Researcher: The target is 5-formyltetrahydrofolate cyclo-ligase from Candidatus Pantoea edessiphila, and the binder is a 92-residue minibinder.
Target sequence: MNYHPVIKAKNISFFLSVDGEIDSSLAINNFWKQKKMVFLPVLDPNISGHLLFIEYKSQTNLVLNKFKILEPEINIYKSISLNKIDIMLVPLVAFDIKGNRLGLGGGFYDRTLNNWKRNNFLPIGIAYDFQLVNNLPNEKWDIPLPVIITPSKIWQW
Starting binder sequence: MSSEERFELIKRMLEEAIKAAEEAGNEKKAAELREALKSPRKALEMLREWLDQYSMGQRSRARLAPKVQHMMVEILVEAYKLFKQLEAEAAQ

A model of the two together, with the target as the first chain:
């Protein structure tokens, strides 16, 4: 991935993917080799609908959350505040050519992204080319992403 | 489009995805899709689970043909619209 803001970033949040050719573990290993710190989302046990971001290293224990999704074991000494993140790599279900996206219906990432400019991190959607669809609904609570990267193209708006 | 009409559309999309999965040799995915068609309750349960998993980047571990994968994304876009319609109806 040769996108300059990612190359410059020191603190990157990512997500675990199990769905084929874009293996997040390979990208994470490359980030570690570049001496970057990687953080993964964890469901906040105290604030429903919110995410915490916990440092992920090769020795970090992973546990299943209530949605059967792997997340790092919670360790408050390994959490990062949003204003310290440089780049947030965001999963999505679908996007369209206008920059609309469909994400988690519970609003976890939308709540996290609500103030991304104020927190001074760059959110980047990571998707396969097959996630491109025609005309998505544009809801007021859906936070648009400024950048989406697929294997074939860097989409910017 | 009514919520009933949208659910019928989703059922047709699932039927087409089953055919595409069978043609591509994605037998396990085809069986999973057939399970969703067994009843309206089962369909809604499985659509919700798939939508949650896809939104967090946690999809099937098996490699699927690109056509089948795209069809799943389109089905989930319609499922999202359906769930929003049902939420609005319940709030009345």
């Amino acid at each position: 991935m040769n996108y300059h803001p990612v190359i410059k970033a020191k603190n990157i949040s990512f997500f675990l993917s199990v769905d084929g050719e874009i293996d997040s573990s390979l990208a994470i290993n490359n980030f570690w080799k570049q001496k970057k710190m990687v953080f993964l989302p964890v469901l906040d046990p105290n604030i429903s609908g919110h995410l915490l971001f916990i440092e992920y290293k090769s020795q970090t224990n992973l546990v299943l959350n209530k949605f059967k999704i792997l997340e790092p074991e919670i360790n408050i000494y390994k959490s990062i505040s949003l204003n310290k993140i440089d780049i947030m790599l965001v999963p999505l279900v679908a996007f369209d050519i206008k920059g609309n996206r469909l994400g988690l219906g519970g609003g976890f990432y939308d709540r996290t992204l609500n103030n991304w400019k104020r927190n001074n991190f760059l959110p980047i959607g990571i998707a396969y080319d097959f996630q491109l669809v025609n005309n998505l609904p544009n809801e007021k609570w859906d936070i648009p992403l400024p950048v989406i990267i697929t294997p074939s193209k860097i989409w910017q708006w | 489009m009514s919520s009933e009409e949208r659910f019928e559309l989703i059922k047709r999309m699932l039927e087409e995805a089953i055919k595409a999965a069978e043609e591509a040799g994605n037998e396990k995915k085809a069986a999973e899709l057939r399970e969703a068609l067994k009843s309206p309750r089962k369909a809604l349960e499985m659509l919700r689970e798939w939508l949650d998993q896809y939104s967090m980047g946690q999809r099937s571990r098996a490699r699927l043909a690109p056509k089948v994968q795209h069809m799943m994304v389109e089905i989930l876009v319609e499922a999202y619209k359906l769930f929003k319609q049902l939420e609005a109806e319940a709030a009345q």

Modeller: All the structures and outcomes here are computed: they rest on how a model scores its own predicted interfaces, and nothing has been measured.

Researcher: The first step is p.Ser60Pro, in the binder's loop between helices 3 and 4. What happens?

Modeller: It is predicted to be neutral, so the starting design remains the best design so far. Ser60 only grazes the target's Val18 and Asp19. Pro60 instead rests against target Phe130, and the binder's Arg59 gains a side-chain hydrogen bond to the backbone of Ile126. Those contacts look favourable, yet the prediction hardly moves, and the contacts don't say why.

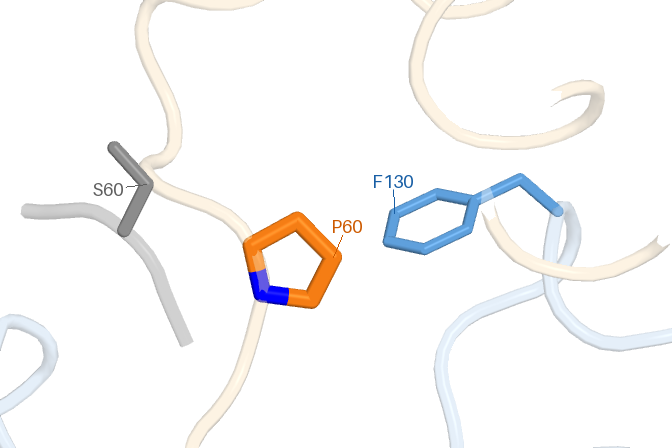
Close-up of p.Ser60Pro beside target Phe130, with the old side chain in gray, the new one in orange and the target in blue. Here and below, any dashes link polar atoms that lie close in one sampled model; the text goes by what most predictions agree on, which may be fewer bonds.

Researcher: Next is p.Leu51Arg, on helix 3, made on that same starting design.

Modeller: Predicted binding is essentially unchanged, and the substitution isn't kept. Leu51 lies against target Val93, one nonpolar side chain on another. Arg51 finds no lasting partner on the target, and the binder's Met56 loses its contact with Tyr109. Since the prediction holds anyway, the Leu51 contact probably contributes little.

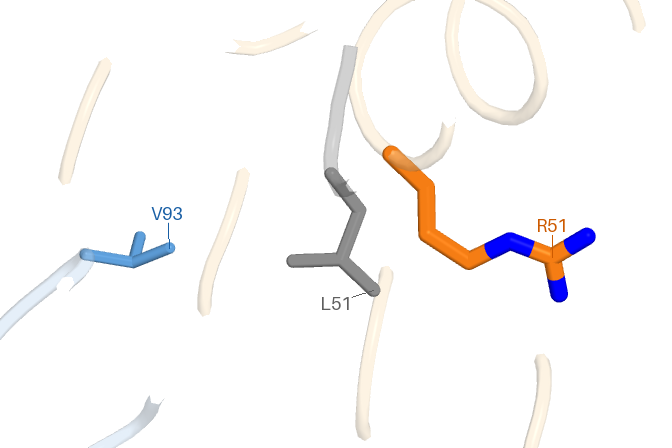
Close-up of p.Leu51Arg beside target Val93.

Researcher: The following step combines four substitutions: p.Asp52Pro and p.Ser55Asp on helix 3, p.Arg61Tyr in the loop and p.Gln69Thr on helix 4.

Modeller: Together they are predicted to weaken binding, so the best design so far stands. There are gains: Pro52 packs against target Phe67, where Asp52 only grazed Ile69, and Tyr61 trades Arg61's contact with Val18 for Phe130 and Gln131, plus a side-chain hydrogen bond to the backbone of Val93. Thr69 keeps Gln69's contact with Phe130. But Asp55 holds only Leu104, where Ser55 also touched Gly103, and elsewhere Arg59 leaves Tyr128 and Val73 leaves Ala94. A charge at position 55, beside nonpolar Leu104, may be part of the cost, though the four changes can't be separated.

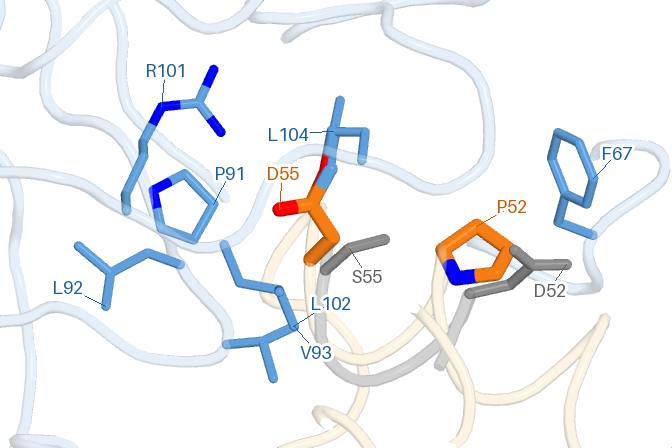
Close-up of p.Ser55Asp and p.Asp52Pro, with target residues Phe67, Pro91, Leu92, Val93, Arg101, Leu102 and Leu104.

Researcher: What does p.Ser55Phe do on its own?

Modeller: The modelled interface deteriorates, and the substitution is dropped. Phe55 touches the same two target residues as Ser55, Gly103 and Leu104. Leu51 loses Val93 and Met56 loses Tyr109, but p.Leu51Arg lost both of those contacts at no predicted cost, so they are a poor explanation. The likelier problem is size: a large ring takes the place of a small side chain.

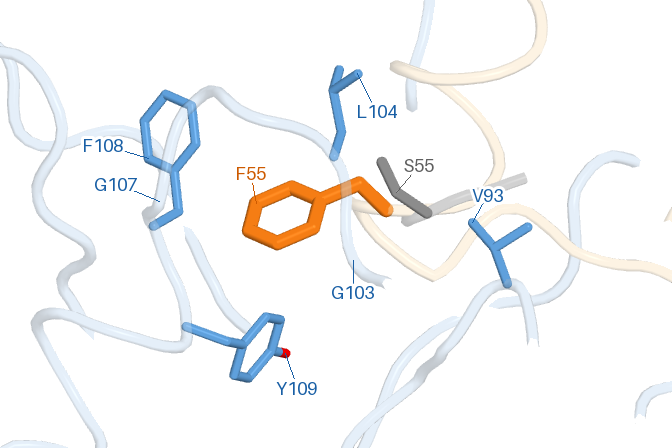
Close-up of p.Ser55Phe, with target residues Val93, Gly103, Leu104, Gly107, Phe108 and Tyr109.

Researcher: Then p.Leu76Phe, on helix 4.

Modeller: Neutral, by prediction, and not carried forward. Both Leu76 and Phe76 pack against target Val93, so one nonpolar side chain stands in for another. Around them, Arg59 swaps its contact with Tyr128 for a side-chain hydrogen bond to the backbone of Leu92, while Gln58 lets go of Ile69.

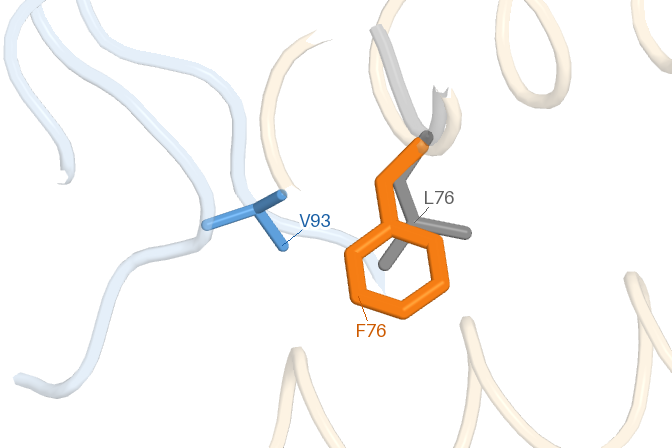
Close-up of p.Leu76Phe beside target Val93.

Researcher: How does p.Arg61Gly fare, in the loop?

Modeller: The prediction barely changes, and the best design so far keeps its arginine. Arg61 packs on target Val18; Gly61, with no side chain, merely brushes Asp19, and neighbouring Arg59 loses Tyr128. It seems that Arg61 was adding little to the predicted interface.

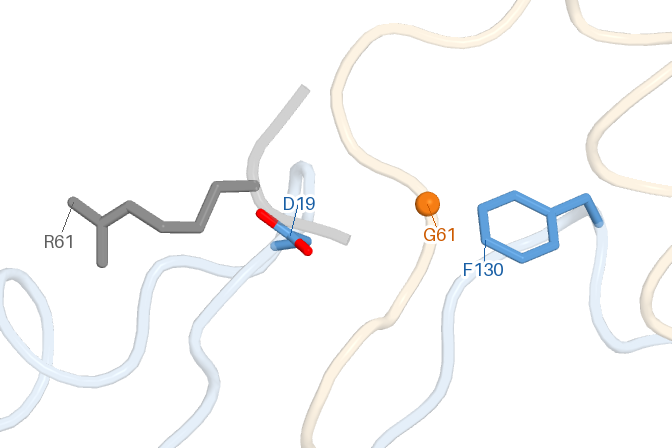
Close-up of p.Arg61Gly, with target residues Asp19 and Phe130.

Researcher: Another four together: p.Ser55Thr on helix 3, p.Arg59Tyr in the loop, and p.Val73Leu and p.Tyr80Gly on helix 4.

Modeller: This combination is predicted to be deleterious, and none of it is kept. The model no longer places the binder with confidence, so the new contacts can't be read. What is at stake is clearer: Ser55 sits on Gly103 and Leu104, Arg59 forms a salt bridge with target Asp19, Val73 packs on Ala94, Phe130 and Gln131, and Tyr80 packs on Leu102. Glycine at 80 removes a whole aromatic side chain, which could matter, but the step doesn't isolate it.

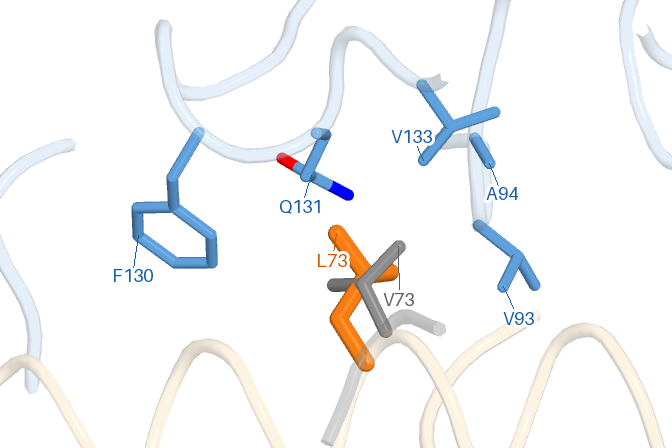
Close-up of p.Val73Leu, with target residues Val93, Ala94, Phe130, Gln131 and Val133.

Researcher: And p.Tyr54Ala on helix 3 with p.Arg59Met and p.Arg61Leu in the loop and p.Leu76Ile on helix 4?

Modeller: Predicted binding stays level, so the best design so far doesn't change. Ala54 still touches Val93, as Tyr54 did, while Ile76 only skims it. Met59 gives up the salt bridge with Asp19 and packs on Gln131; Leu61 moves from Val18 to Phe130. The binder's Ala62 picks up Tyr128, but His70 loses its hydrogen bond to the backbone of Phe130. Gains and losses may simply offset each other.

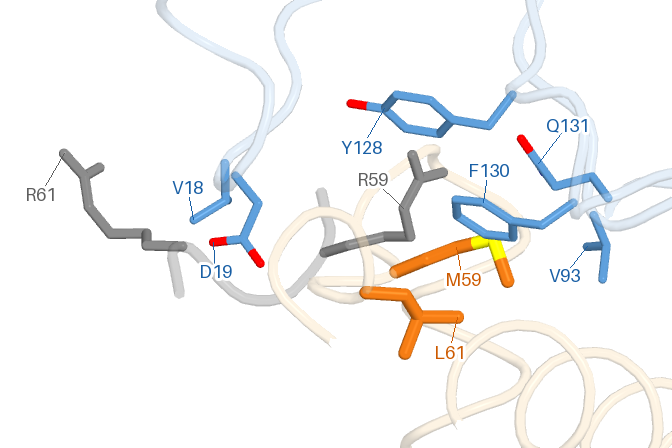
Close-up of p.Arg59Met and p.Arg61Leu, with target residues Val18, Asp19, Val93, Tyr128, Phe130 and Gln131.

Researcher: Now p.Gln58Leu, again in the loop.

Modeller: It is predicted to be neutral and isn't retained. Gln58 packs on target Val18 and Ile69. Leu58 only skims Val18, and Met56 loses Tyr109. A nonpolar side chain might be expected to suit those two nonpolar residues, but here it makes less contact, not more.

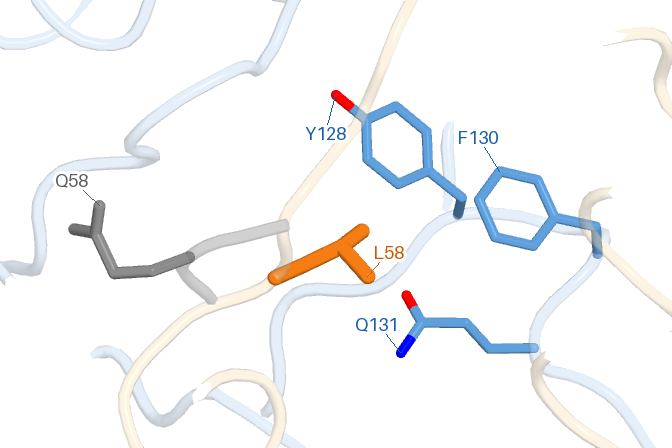
Close-up of p.Gln58Leu, with target residues Tyr128, Phe130 and Gln131.

Researcher: On helix 4, p.Glu74Met.

Modeller: No real change is predicted, and Glu74 stays. The glutamate scarcely meets target Val133, whereas Met74 packs on it, a sensible match of nonpolar surfaces. Met56 loses Tyr109 at the same time. One extra contact here evidently isn't enough to shift the prediction.

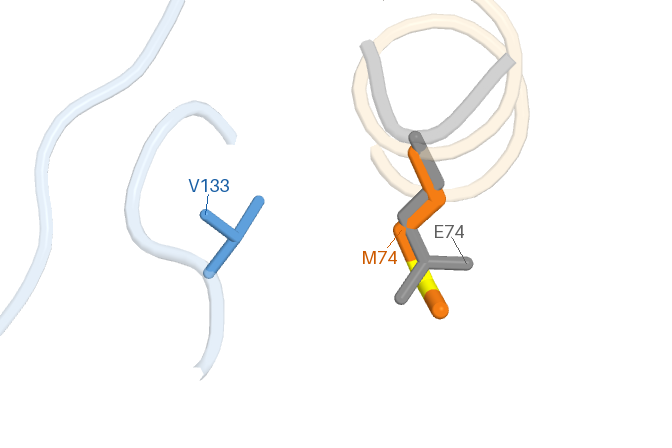
Close-up of p.Glu74Met beside target Val133.

Researcher: Four more at once: p.Ser55Asp on helix 3, and p.Gln69Glu, p.His70Val and p.Tyr80Arg on helix 4.

Modeller: The modelled interface deteriorates badly, and the set is rejected. No reliable placement remains to show what the new side chains do. In the best design so far, Ser55 meets Gly103 and Leu104, Gln69 packs on Phe130, His70 hydrogen-bonds through its side chain to the backbone of Phe130, and Tyr80 covers Leu102. Three of the changes put charge next to largely nonpolar target surface, and valine can't make histidine's hydrogen bond. Either could contribute, but the blame can't be divided.

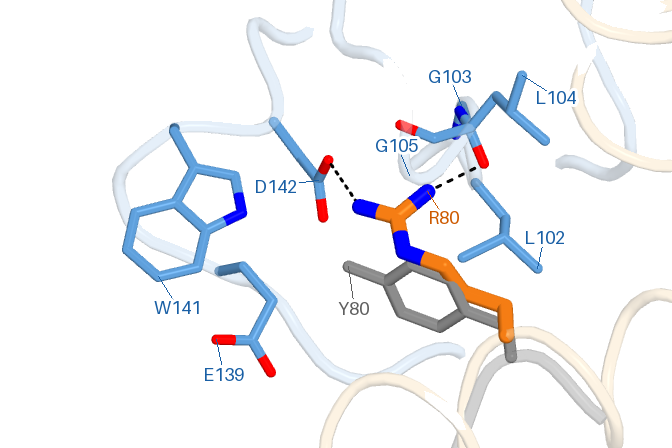
Close-up of p.Tyr80Arg, with target residues Leu102, Gly103, Leu104, Gly105, Glu139, Trp141 and Asp142.

Researcher: Then p.Tyr54Val on helix 3, p.Ser60Arg in the loop, and p.Gln69Val and p.Val77Met on helix 4.

Modeller: This is predicted to weaken binding by a large margin, so the best design so far is untouched. Again the binder has no dependable position. Before the step, Tyr54 packs on Val93, Ser60 grazes Val18 and Asp19, Gln69 packs on Phe130, and Val77 sits among Leu102, Val133 and Leu136. The longer methionine may fit poorly among those three, but that is only a possibility in a step of four.

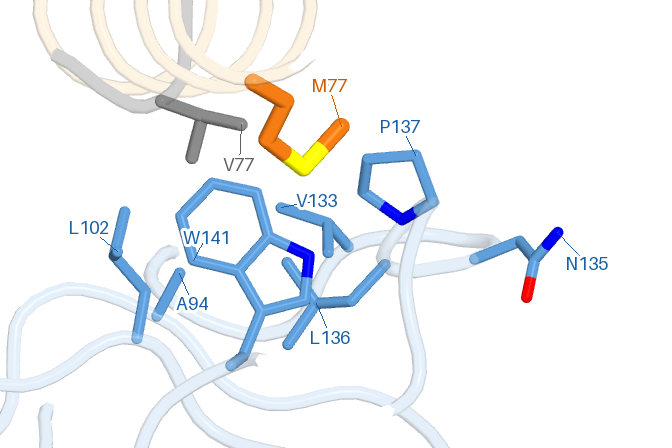
Close-up of p.Val77Met, with target residues Ala94, Leu102, Val133, Asn135, Leu136, Pro137 and Trp141.

Researcher: What about p.Arg59Met alone?

Modeller: Neutral again, and Arg59 remains. Met59 has no lasting contact with the target, so both the salt bridge with Asp19 and the packing on Tyr128 vanish, and Leu51 lets go of Val93. That the prediction survives suggests this exposed charge pair adds little to it.

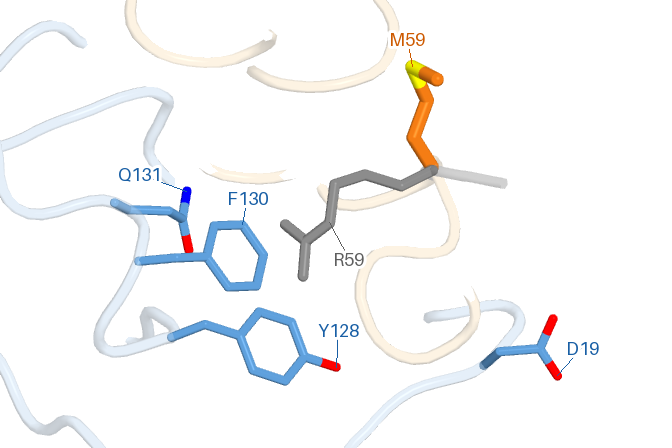
Close-up of p.Arg59Met, with target residues Asp19, Tyr128, Phe130 and Gln131.

Researcher: Next, p.Ala62Tyr, in the same loop.

Modeller: The modelled interface improves, and Tyr62 is carried forward in a new best design so far. Ala62 has no steady target contact, and Tyr62 itself only grazes Asp19 and Gly20. The clearer change is nearby: Gly57 and Ser60 each form a backbone-to-backbone hydrogen bond with target Val18. The larger side chain may help settle the loop against this stretch.

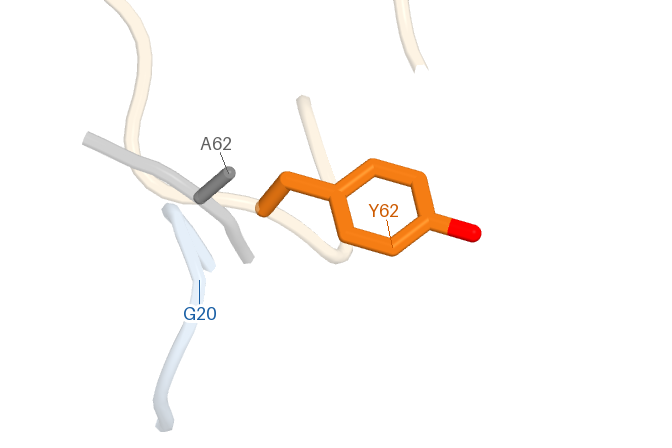
Close-up of p.Ala62Tyr beside target Gly20.

Researcher: On top of Tyr62, the next step brings p.Arg48Leu and p.Leu51Arg on helix 3, p.Arg61Trp in the loop and p.Glu74Asp on helix 4.

Modeller: Together these are predicted to be beneficial, and all four are kept. Arg61 only grazed Gly20; Trp61 packs on Asp19, Val93, Tyr128 and Phe130, and its backbone hydrogen-bonds to Asp19. Arg51 now lies along Leu102 and Gly103, Asp52 gains a side-chain hydrogen bond to the backbone of Gly105, and Ser55 shifts from Leu104 to Pro91 and Leu92. Position 48 has no steady contact before or after, and Asp74 grazes Val133 just as Glu74 did. Trp61's broad aromatic surface is a plausible contributor, but no step tests it alone.

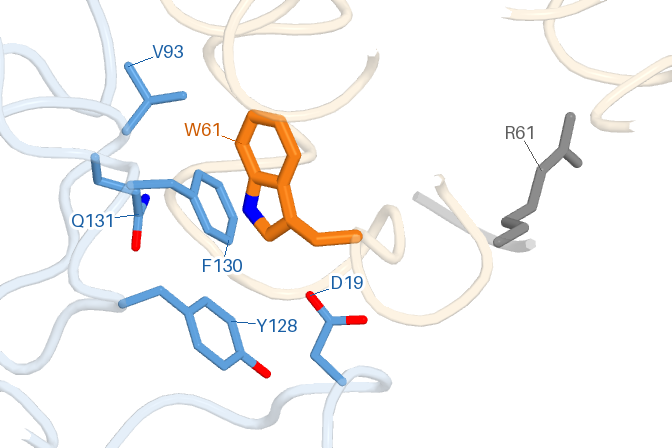
Close-up of p.Arg61Trp, with target residues Asp19, Val93, Tyr128, Phe130 and Gln131.

Researcher: Which design is the best overall?

Modeller: This last one, carrying p.Arg48Leu, p.Leu51Arg, p.Arg61Trp, p.Ala62Tyr and p.Glu74Asp. Its predicted advantage over the starting design is large, and the model is confident of the interface.
Final binder sequence: MSSEERFELIKRMLEEAIKAAEEAGNEKKAAELREALKSPRKALEMLLEWRDQYSMGQRSWYRLAPKVQHMMVDILVEAYKLFKQLEAEAAQ

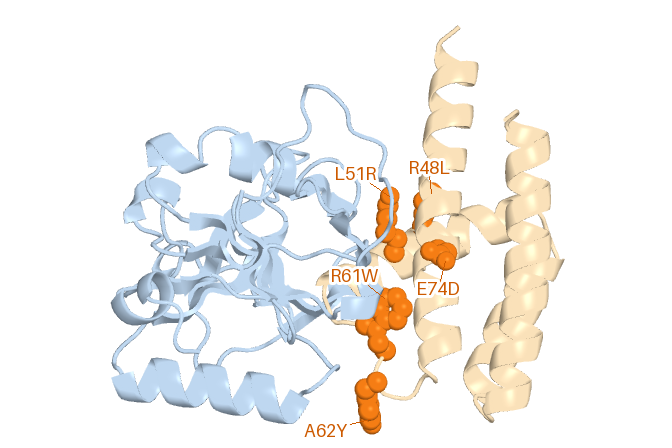
The whole final complex, with the target in pale blue, the binder in pale orange and the side chains that differ from the start as orange spheres.

Researcher: So what does this target want from a binder?

Modeller: The predictions favor three regions working together. In the loop, they favor tyrosine at 62, the one gain tied to a single substitution. They also favor tryptophan at 61, facing Asp19, Val93, Tyr128 and Phe130, though only as part of a group; glycine there is neutral, and tyrosine appears in a losing set. Positions 58 and 59 look tolerant, since leucine and methionine respectively cost nothing when tested alone.

On helix 3, they favor a small serine at 55, near Gly103. Phenylalanine weakens the prediction by itself, and the sets containing aspartate or threonine also lose. Arginine at 51 is acceptable, neutral alone and part of a winning group.

On helix 4, the final model keeps Gln69, His70 and Val73 against Phe130, Val77 on Leu136, and Tyr80 on Leu102 and Pro137. The predictions favor leaving these alone: most sets that alter them lose, although none shows which residue matters most. Position 76 accepts another nonpolar side chain.

What to avoid, then, is bulk at 55 and, more tentatively, new charge at 55, 69 or 80. A new contact isn't a gain in itself, either: Met74 and Pro60 each add one, and the predicted binding stays where it was.